# Reshaping a nanobody against an Escherichia fimbrial chaperone

The nanobody in this study covered a patch of strands and adjoining loops on a fimbrial chaperone from Escherichia. On that surface, a phenylalanine and a tyrosine lay among charged and polar side chains. All structures and outcomes described here came from computation, so they are plausible predictions that no experiment has checked.

Target sequence: MSCRLQFRTRIKLFYRPAGLKGDIKSSPGELRFTRNGKQIKIDNPTVFNITFSDVFINGHEIEKSGMVPAKGSLNINLPAGVNSASQIKYNTINDFGSSGEYLTREIN

Starting nanobody: EVKLVESGGGLVQPGGSLRLSCAASGSLSNFLLVGWYRQTPGKQRDLVADINIGGGTNYGDSVKGRFTISRDNTKNTVYLQMNSLKPEDTAVYYCYGFSRSRRDYWGQGTQVTVSS

Backbone model:
Amino acid sequence: MSCRLQFRTRIKLFYRPAGLKGDIKSSPGELRFTRNGKQIKIDNPTVFNITFSDVFINGHEIEKSGMVPAKGSLNINLPAGVNSASQIKYNTINDFGSSGEYLTREIN
Amino acid sequence: EVKLVESGGGLVQPGGSLRLSCAASGSLSNFLLVGWYRQTPGKQRDLVADINIGGGTNYGDSVKGRFTISRDNTKNTVYLQMNSLKPEDTAVYYCYGFSRSRRDYWGQGTQVTVSS
Repeated sequence: MSCRLQFRTRIKLFYRPAGLKGDIKSSPGELRFTRNGKQIKIDNPTVFNITFSDVFINGHEIEKSGMVPAKGSLNINLPAGVNSASQIKYNTINDFGSSGEYLTREIN
Repeated sequence: EVKLVESGGGLVQPGGSLRLSCAASGSLSNFLLVGWYRQTPGKQRDLVADINIGGGTNYGDSVKGRFTISRDNTKNTVYLQMNSLKPEDTAVYYCYGFSRSRRDYWGQGTQVTVSS
């Protein structure tokens, strides 16, 4: 086996398709948010784990929001004194550890 | 301090169209999100549409396919094109901005009335 074969294999690994980037970029927008009492249920119908960077509900930052597993869900608690929860603003962390664009979604 | 000023509201017949404008006194690049909310008496403000710095748009479920948000950074103005208007679109429409300092900014509101 020549070094050229090994180098070509390594080059293919280094040039992963940009399609994974596009899929990751669109997946945070597919999250669904449902209010259940003092909690918000976050459903992730995508095949990607989605990690929050910032989360705001009615102007209140929600700390330690965590990760929503692929094809799974996460519950977060509303802070004390937050009585209204109709929209959520958030961004997520991409595969390279950078924060993405802000999104707004309705909480049903 | 940045101010947001709405215009373009009014009375329109069902099926009609309106275009709302929101002029920012500062640069739109100061906003991570900019867009529109609406409110009817006795209800909370509901998201209509917003647009982020990268040009990604979000719409409330009831307006998808009928409303289009856009922005013109050279005019520091955000637009809401409202087509196929229905009586349930009657509301006060507020321009909204979420700044880079994570602060909410609200316009004064403009009334949109769709008479059946």

The nanobody's first and third binding loops, CDR1 and CDR3, gathered around target Phe56, Lys89 and Tyr102, while CDR2 formed hydrogen bonds along the target stretch from Glu101 to Arg105. Each candidate carried one replacement and was compared with the running best, initially the starting nanobody.

## CDR1 and CDR3 around target Lys89

The first candidate changed Asp104 to Lys in CDR3, where the aspartate had only grazed target Gly59 and Lys89. Predicted affinity went down, and the replacement was dropped. The model could not place this candidate reliably. Swapping a negative charge for a positive one near target Lys89 may have turned a weak attraction into repulsion.

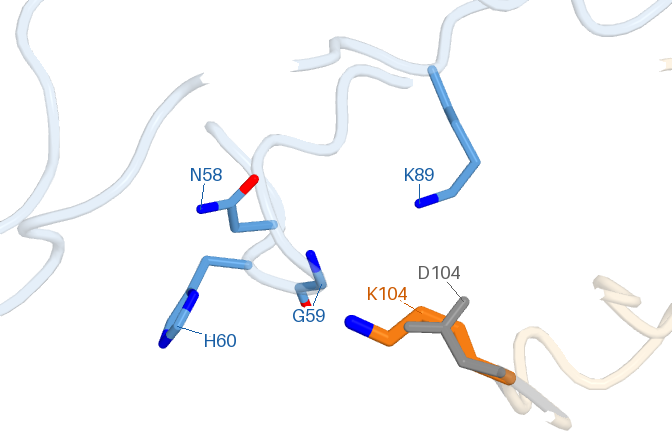
Asp104 to Lys is overlaid on the earlier pose, with the old side chain in gray, the new one in orange, and target Asn58, Gly59, His60 and Lys89 in blue. Throughout, dashed lines are the polar contacts of just the one model drawn; the description keeps to bonds found in a majority of the models.

In CDR1, Leu33 to Gly removed a side chain that had rested against target Lys89 and Tyr102. Built into the running best, it greatly loosened modelled binding and was set aside. No dependable binding arrangement emerged. Leucine can cover both an aromatic ring and the hydrocarbon stem of a lysine, so its removal probably left a gap.

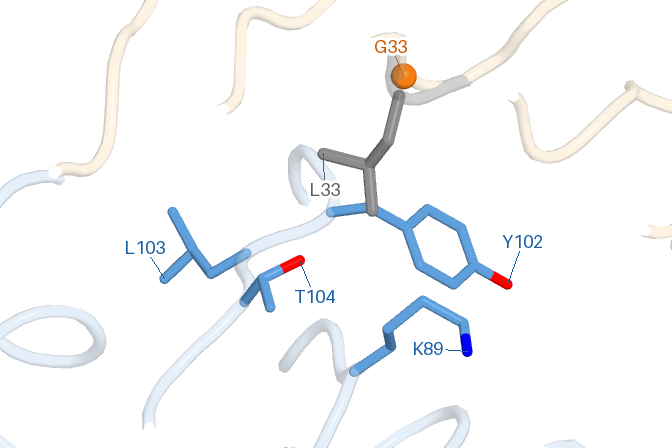
Leu33 to Gly is overlaid on the earlier pose beside target Lys89, Tyr102, Leu103 and Thr104.

## CDR3 facing target Asp54 and Phe56

Arg102 to Lys altered a CDR3 residue that had formed a salt bridge with target Asp54 and leaned on target Phe56. The prediction was that recognition would improve, and this candidate became the running best. Lysine kept both interactions and added packing and a hydrogen bond with target Tyr102. Its shorter, narrower side chain may have fitted the site more easily while supplying the same charge.

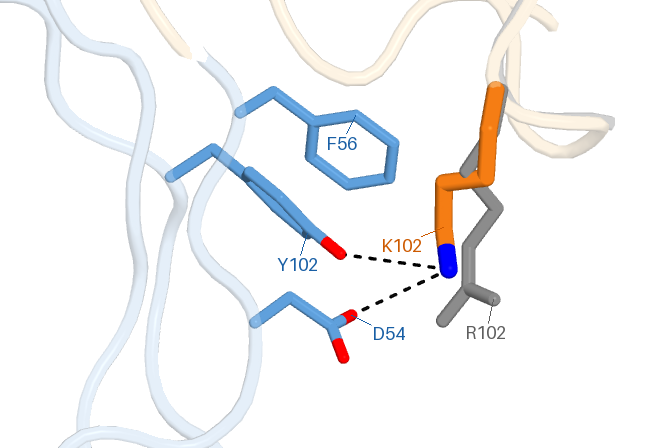
Arg102 to Lys is shown with target Asp54, Phe56 and Tyr102.

Lys102 to Met then put an uncharged chain of similar length in place of the lysine that touched target Asp54, Phe56 and Tyr102. The model marked it as probably a far worse binder, and lysine stayed. The nanobody adopted a different pose, with methionine against target Asn58 and Gln87. This suggested that the salt bridge had helped hold the loop in place.

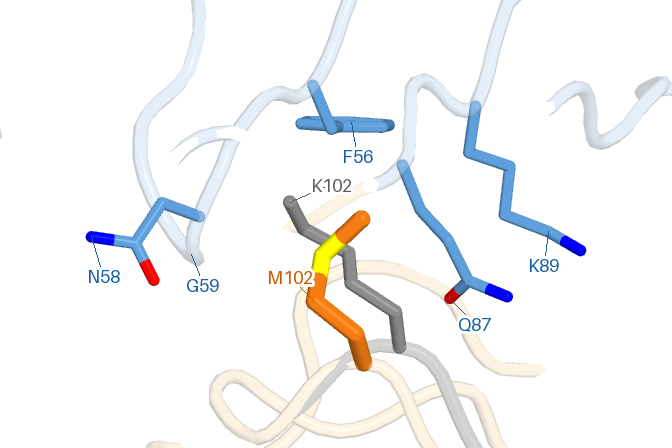
Lys102 to Met is shown with the old binder overlaid on the new pose, near target Phe56, Asn58, Gly59, Gln87 and Lys89.

Lys102 to Val exchanged the same lysine, the partner of target Asp54, for a short, branched residue. Computed affinity fell steeply, so the candidate was discarded. Its position on the target was uncertain. Valine could not pair with the aspartate and probably lacked the reach to cover the neighboring rings.

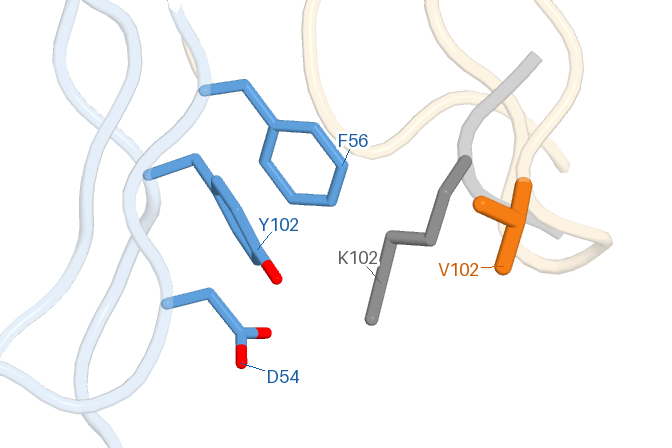
Lys102 to Val is overlaid on the earlier pose beside target Asp54, Phe56 and Tyr102.

Lys102 to Leu offered a larger hydrophobic group where lysine had met the target's aspartate and two rings. Introduced into the running best, it sharply weakened predicted binding and was not kept. Again the model found no convincing placement. With methionine, valine and leucine all faring poorly, the likeliest reading was that this position needed a positive charge on a long side chain.

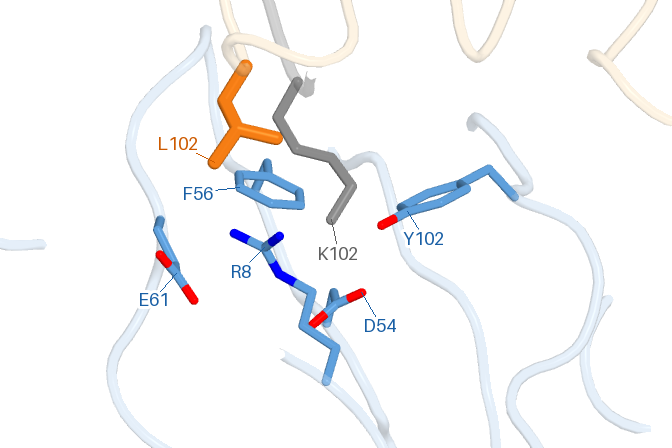
Lys102 to Leu is shown with target Arg8, Asp54, Phe56, Glu61 and Tyr102.

## The flanks of target Lys89 and Tyr102

Asp104 to Thr returned to the CDR3 aspartate that lightly brushed target Gly59 and Lys89. With this replacement, recognition was expected to deteriorate, and aspartate was retained. Threonine made no lasting target contact, and binder Tyr96 lost its hydrogen bond to target Lys89. Since both a neutral and a positive residue had fared worse here, the negative charge probably mattered even with little direct contact.

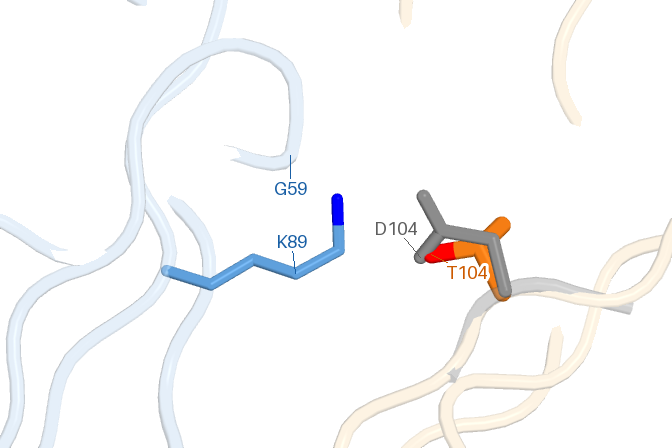
Asp104 to Thr is shown with target Gly59 and Lys89.

Leu32 to Tyr enlarged a CDR1 residue that lay against target Tyr102. The model rated it as probably neutral, leaving the running best unchanged. The new ring touched the same target tyrosine, but binder Lys102 lost its packing and hydrogen bond there. Either the changes offset one another, or those lysine contacts contributed little.

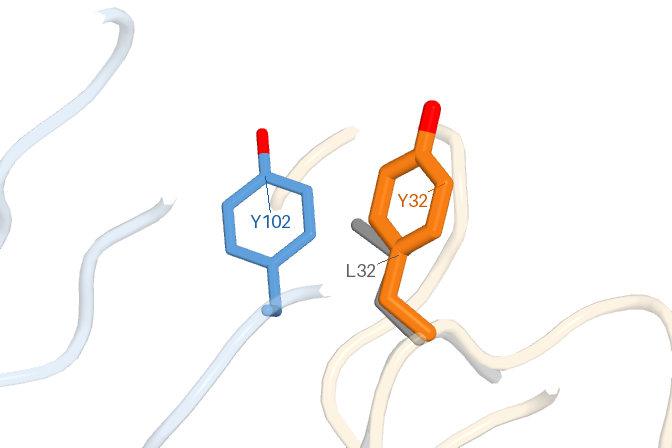
Leu32 to Tyr is shown with target Tyr102.

## CDR2 and the edge of CDR3

Gly54 to Asn added a side chain in CDR2, where the glycine backbone had hydrogen-bonded to target Glu101. Predicted affinity dropped, and glycine stayed. Asparagine both hydrogen-bonded to that glutamate and pressed against it, so the contacts did not explain the loss. Glycine may have allowed a backbone shape that suited this loop.

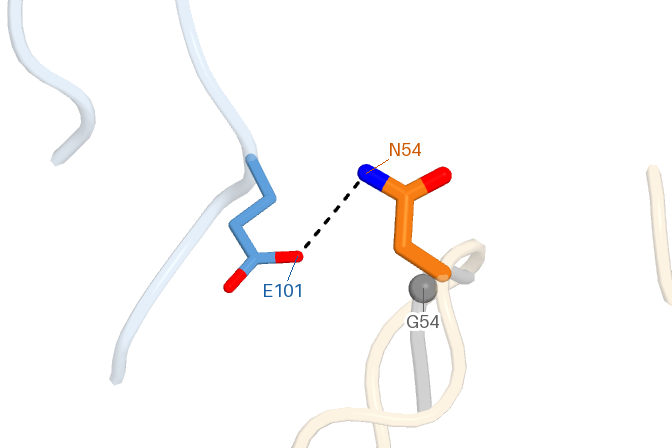
Gly54 to Asn is shown with target Glu101.

Farther along CDR2, Asn58 to Thr changed a residue with hydrogen bonds to target Arg105 and the backbone of target Thr104. Engineered into the running best, it tightened modelled binding and was carried forward with binder Lys102. Threonine made the same bonds, leaving no new contact to account for the gain. Its branched side chain favors extended backbones and may have steadied this segment.

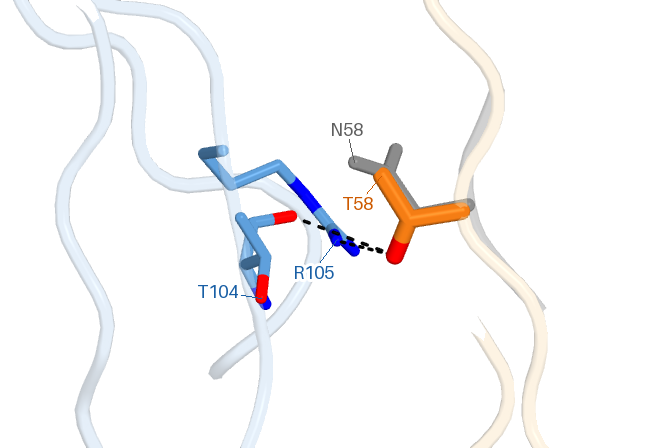
Asn58 to Thr is shown with target Thr104 and Arg105.

Ser101 to Gly trimmed a CDR3 residue that had no consistent contact with the target. Recognition was predicted to continue essentially unaltered, and the running best kept its serine. Glycine did not engage the target either, which suggested that the serine hydroxyl did little for the interface.

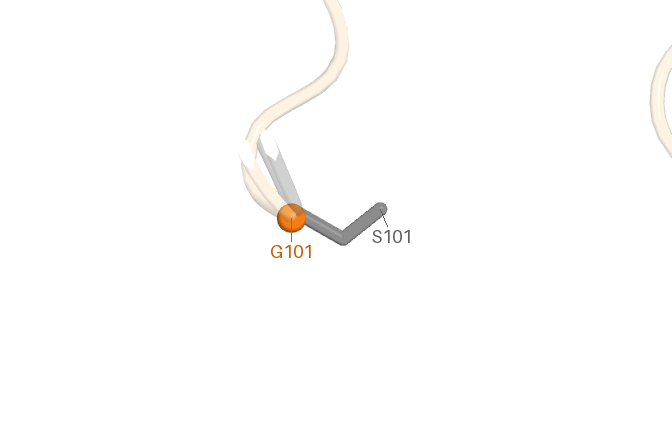
Ser101 to Gly is shown, with no target residue near enough to draw.

Back in CDR2, Thr57 to Ile changed another residue without a regular partner on the target. The model judged it probably a better binder, and it became the running best. Isoleucine likewise made no persistent contact. Elsewhere, binder Asp104 gained a salt bridge with target Lys89, while binder Lys102 lost its packing and hydrogen bond with target Tyr102. The benefit was presumably indirect, perhaps a small shift in how the nanobody sat.

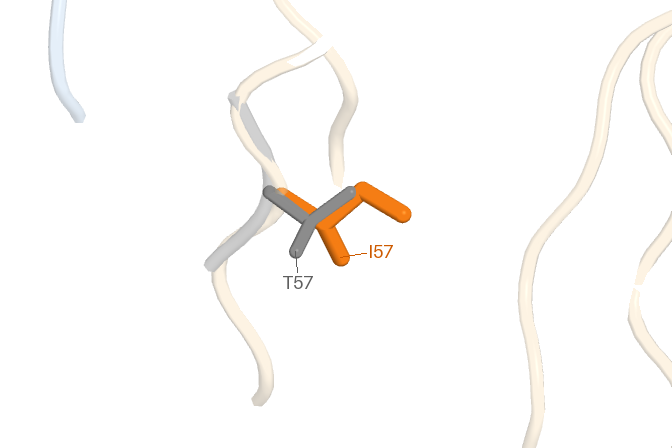
Thr57 to Ile is shown, with no target residue within drawing range.

## The surface from target Phe56 to Thr104

Phe98 to Leu replaced the CDR3 ring that nestled against target Phe56, Lys89 and Tyr102. Computed affinity fell heavily, and phenylalanine was kept. Leucine reached only the tyrosine. Target Lys89 gained a hydrogen bond with binder Tyr37 but lost its hydrogen bond with binder Tyr96 and its salt bridge with binder Asp104. The broad ring had probably both filled space and positioned that lysine for its partners.

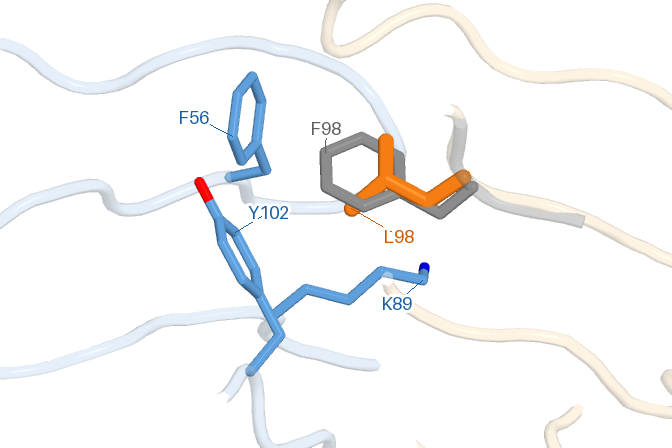
Phe98 to Leu is shown with target Phe56, Lys89 and Tyr102.

Phe98 to Gly removed the whole side chain from among those same target residues. Made in the running best, it drastically loosened predicted binding and was rejected. The model gave no trustworthy pose, consistent with a need for a large, flat group here.

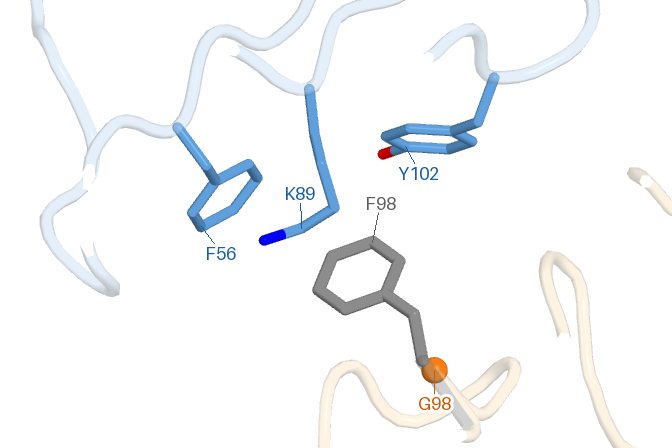
Phe98 to Gly is overlaid on the earlier pose beside target Phe56, Lys89 and Tyr102.

Leu33 to Ser placed a small polar group in CDR1, where leucine had covered target Lys89 and Tyr102. Recognition was forecast to deteriorate severely, so leucine remained. This candidate could not be placed with confidence. Like glycine, serine probably lacked the hydrophobic bulk to fill the site.

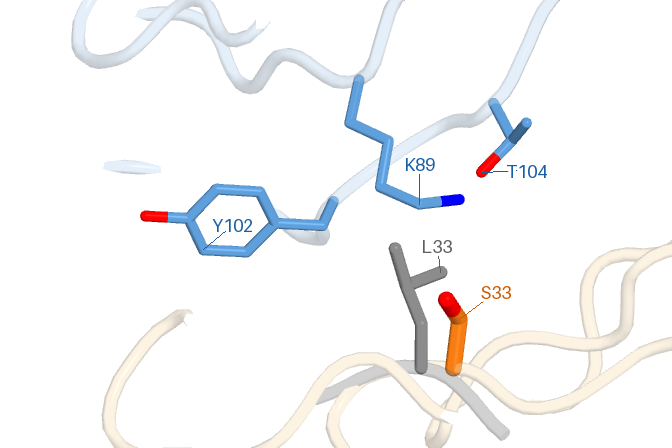
Leu33 to Ser is shown with target Lys89, Tyr102 and Thr104.

Asp50 to Pro changed the CDR2 residue that had hydrogen-bonded to target Thr104. By the model's account it was probably a much worse binder, and it was not adopted. Proline touched the threonine without the hydrogen bond, and binder Tyr96 stopped packing against target Lys89. Both the missing bond and proline's constrained backbone could have contributed.

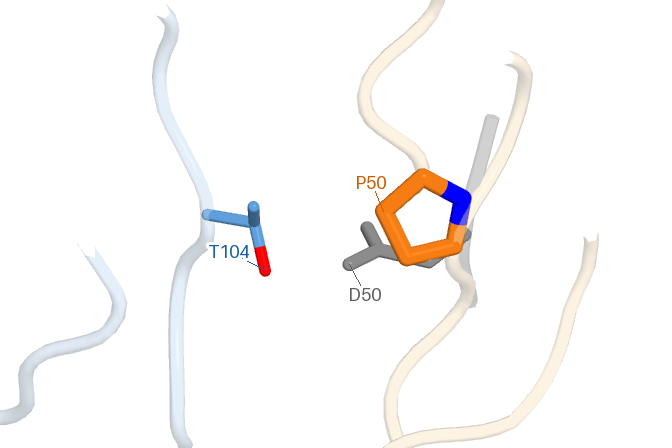
Asp50 to Pro is shown with target Thr104.

## The whole interface

The overall best design combined Arg102 to Lys, Asn58 to Thr and Thr57 to Ile. It was predicted to bind far better than the starting nanobody, and its interface was modelled with confidence.

Final nanobody: EVKLVESGGGLVQPGGSLRLSCAASGSLSNFLLVGWYRQTPGKQRDLVADINIGGGITYGDSVKGRFTISRDNTKNTVYLQMNSLKPEDTAVYYCYGFSRSKRDYWGQGTQVTVSS

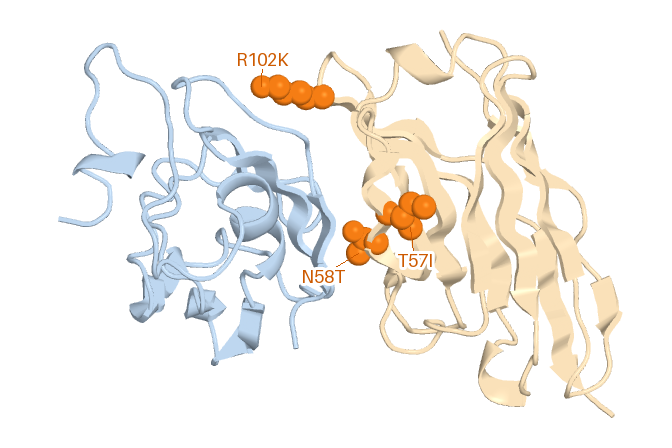
The final complex is shown with the target in pale blue, the binder in pale orange, and side chains that differ from the start as orange spheres.

The predictions favored a binder with a well-filled hydrophobic center: an aromatic ring at position 98 against target Phe56, Lys89 and Tyr102, supported by leucine at 33. Around it they favored complementary charges, with lysine at binder position 102 facing target Asp54 and aspartate at binder position 104 facing target Lys89. In CDR2 they preferred aspartate at 50, glycine at 54 and threonine at 58 for hydrogen bonding along the target, with isoleucine at 57 apparently helping indirectly.

Binder positions 32 and 101 each tolerated the one alternative tried. The changes to avoid, according to the model, were shrinking binder Leu33 or Phe98, removing the charge from binder Lys102 or Asp104, and giving CDR2 a proline at 50 or an asparagine at 54.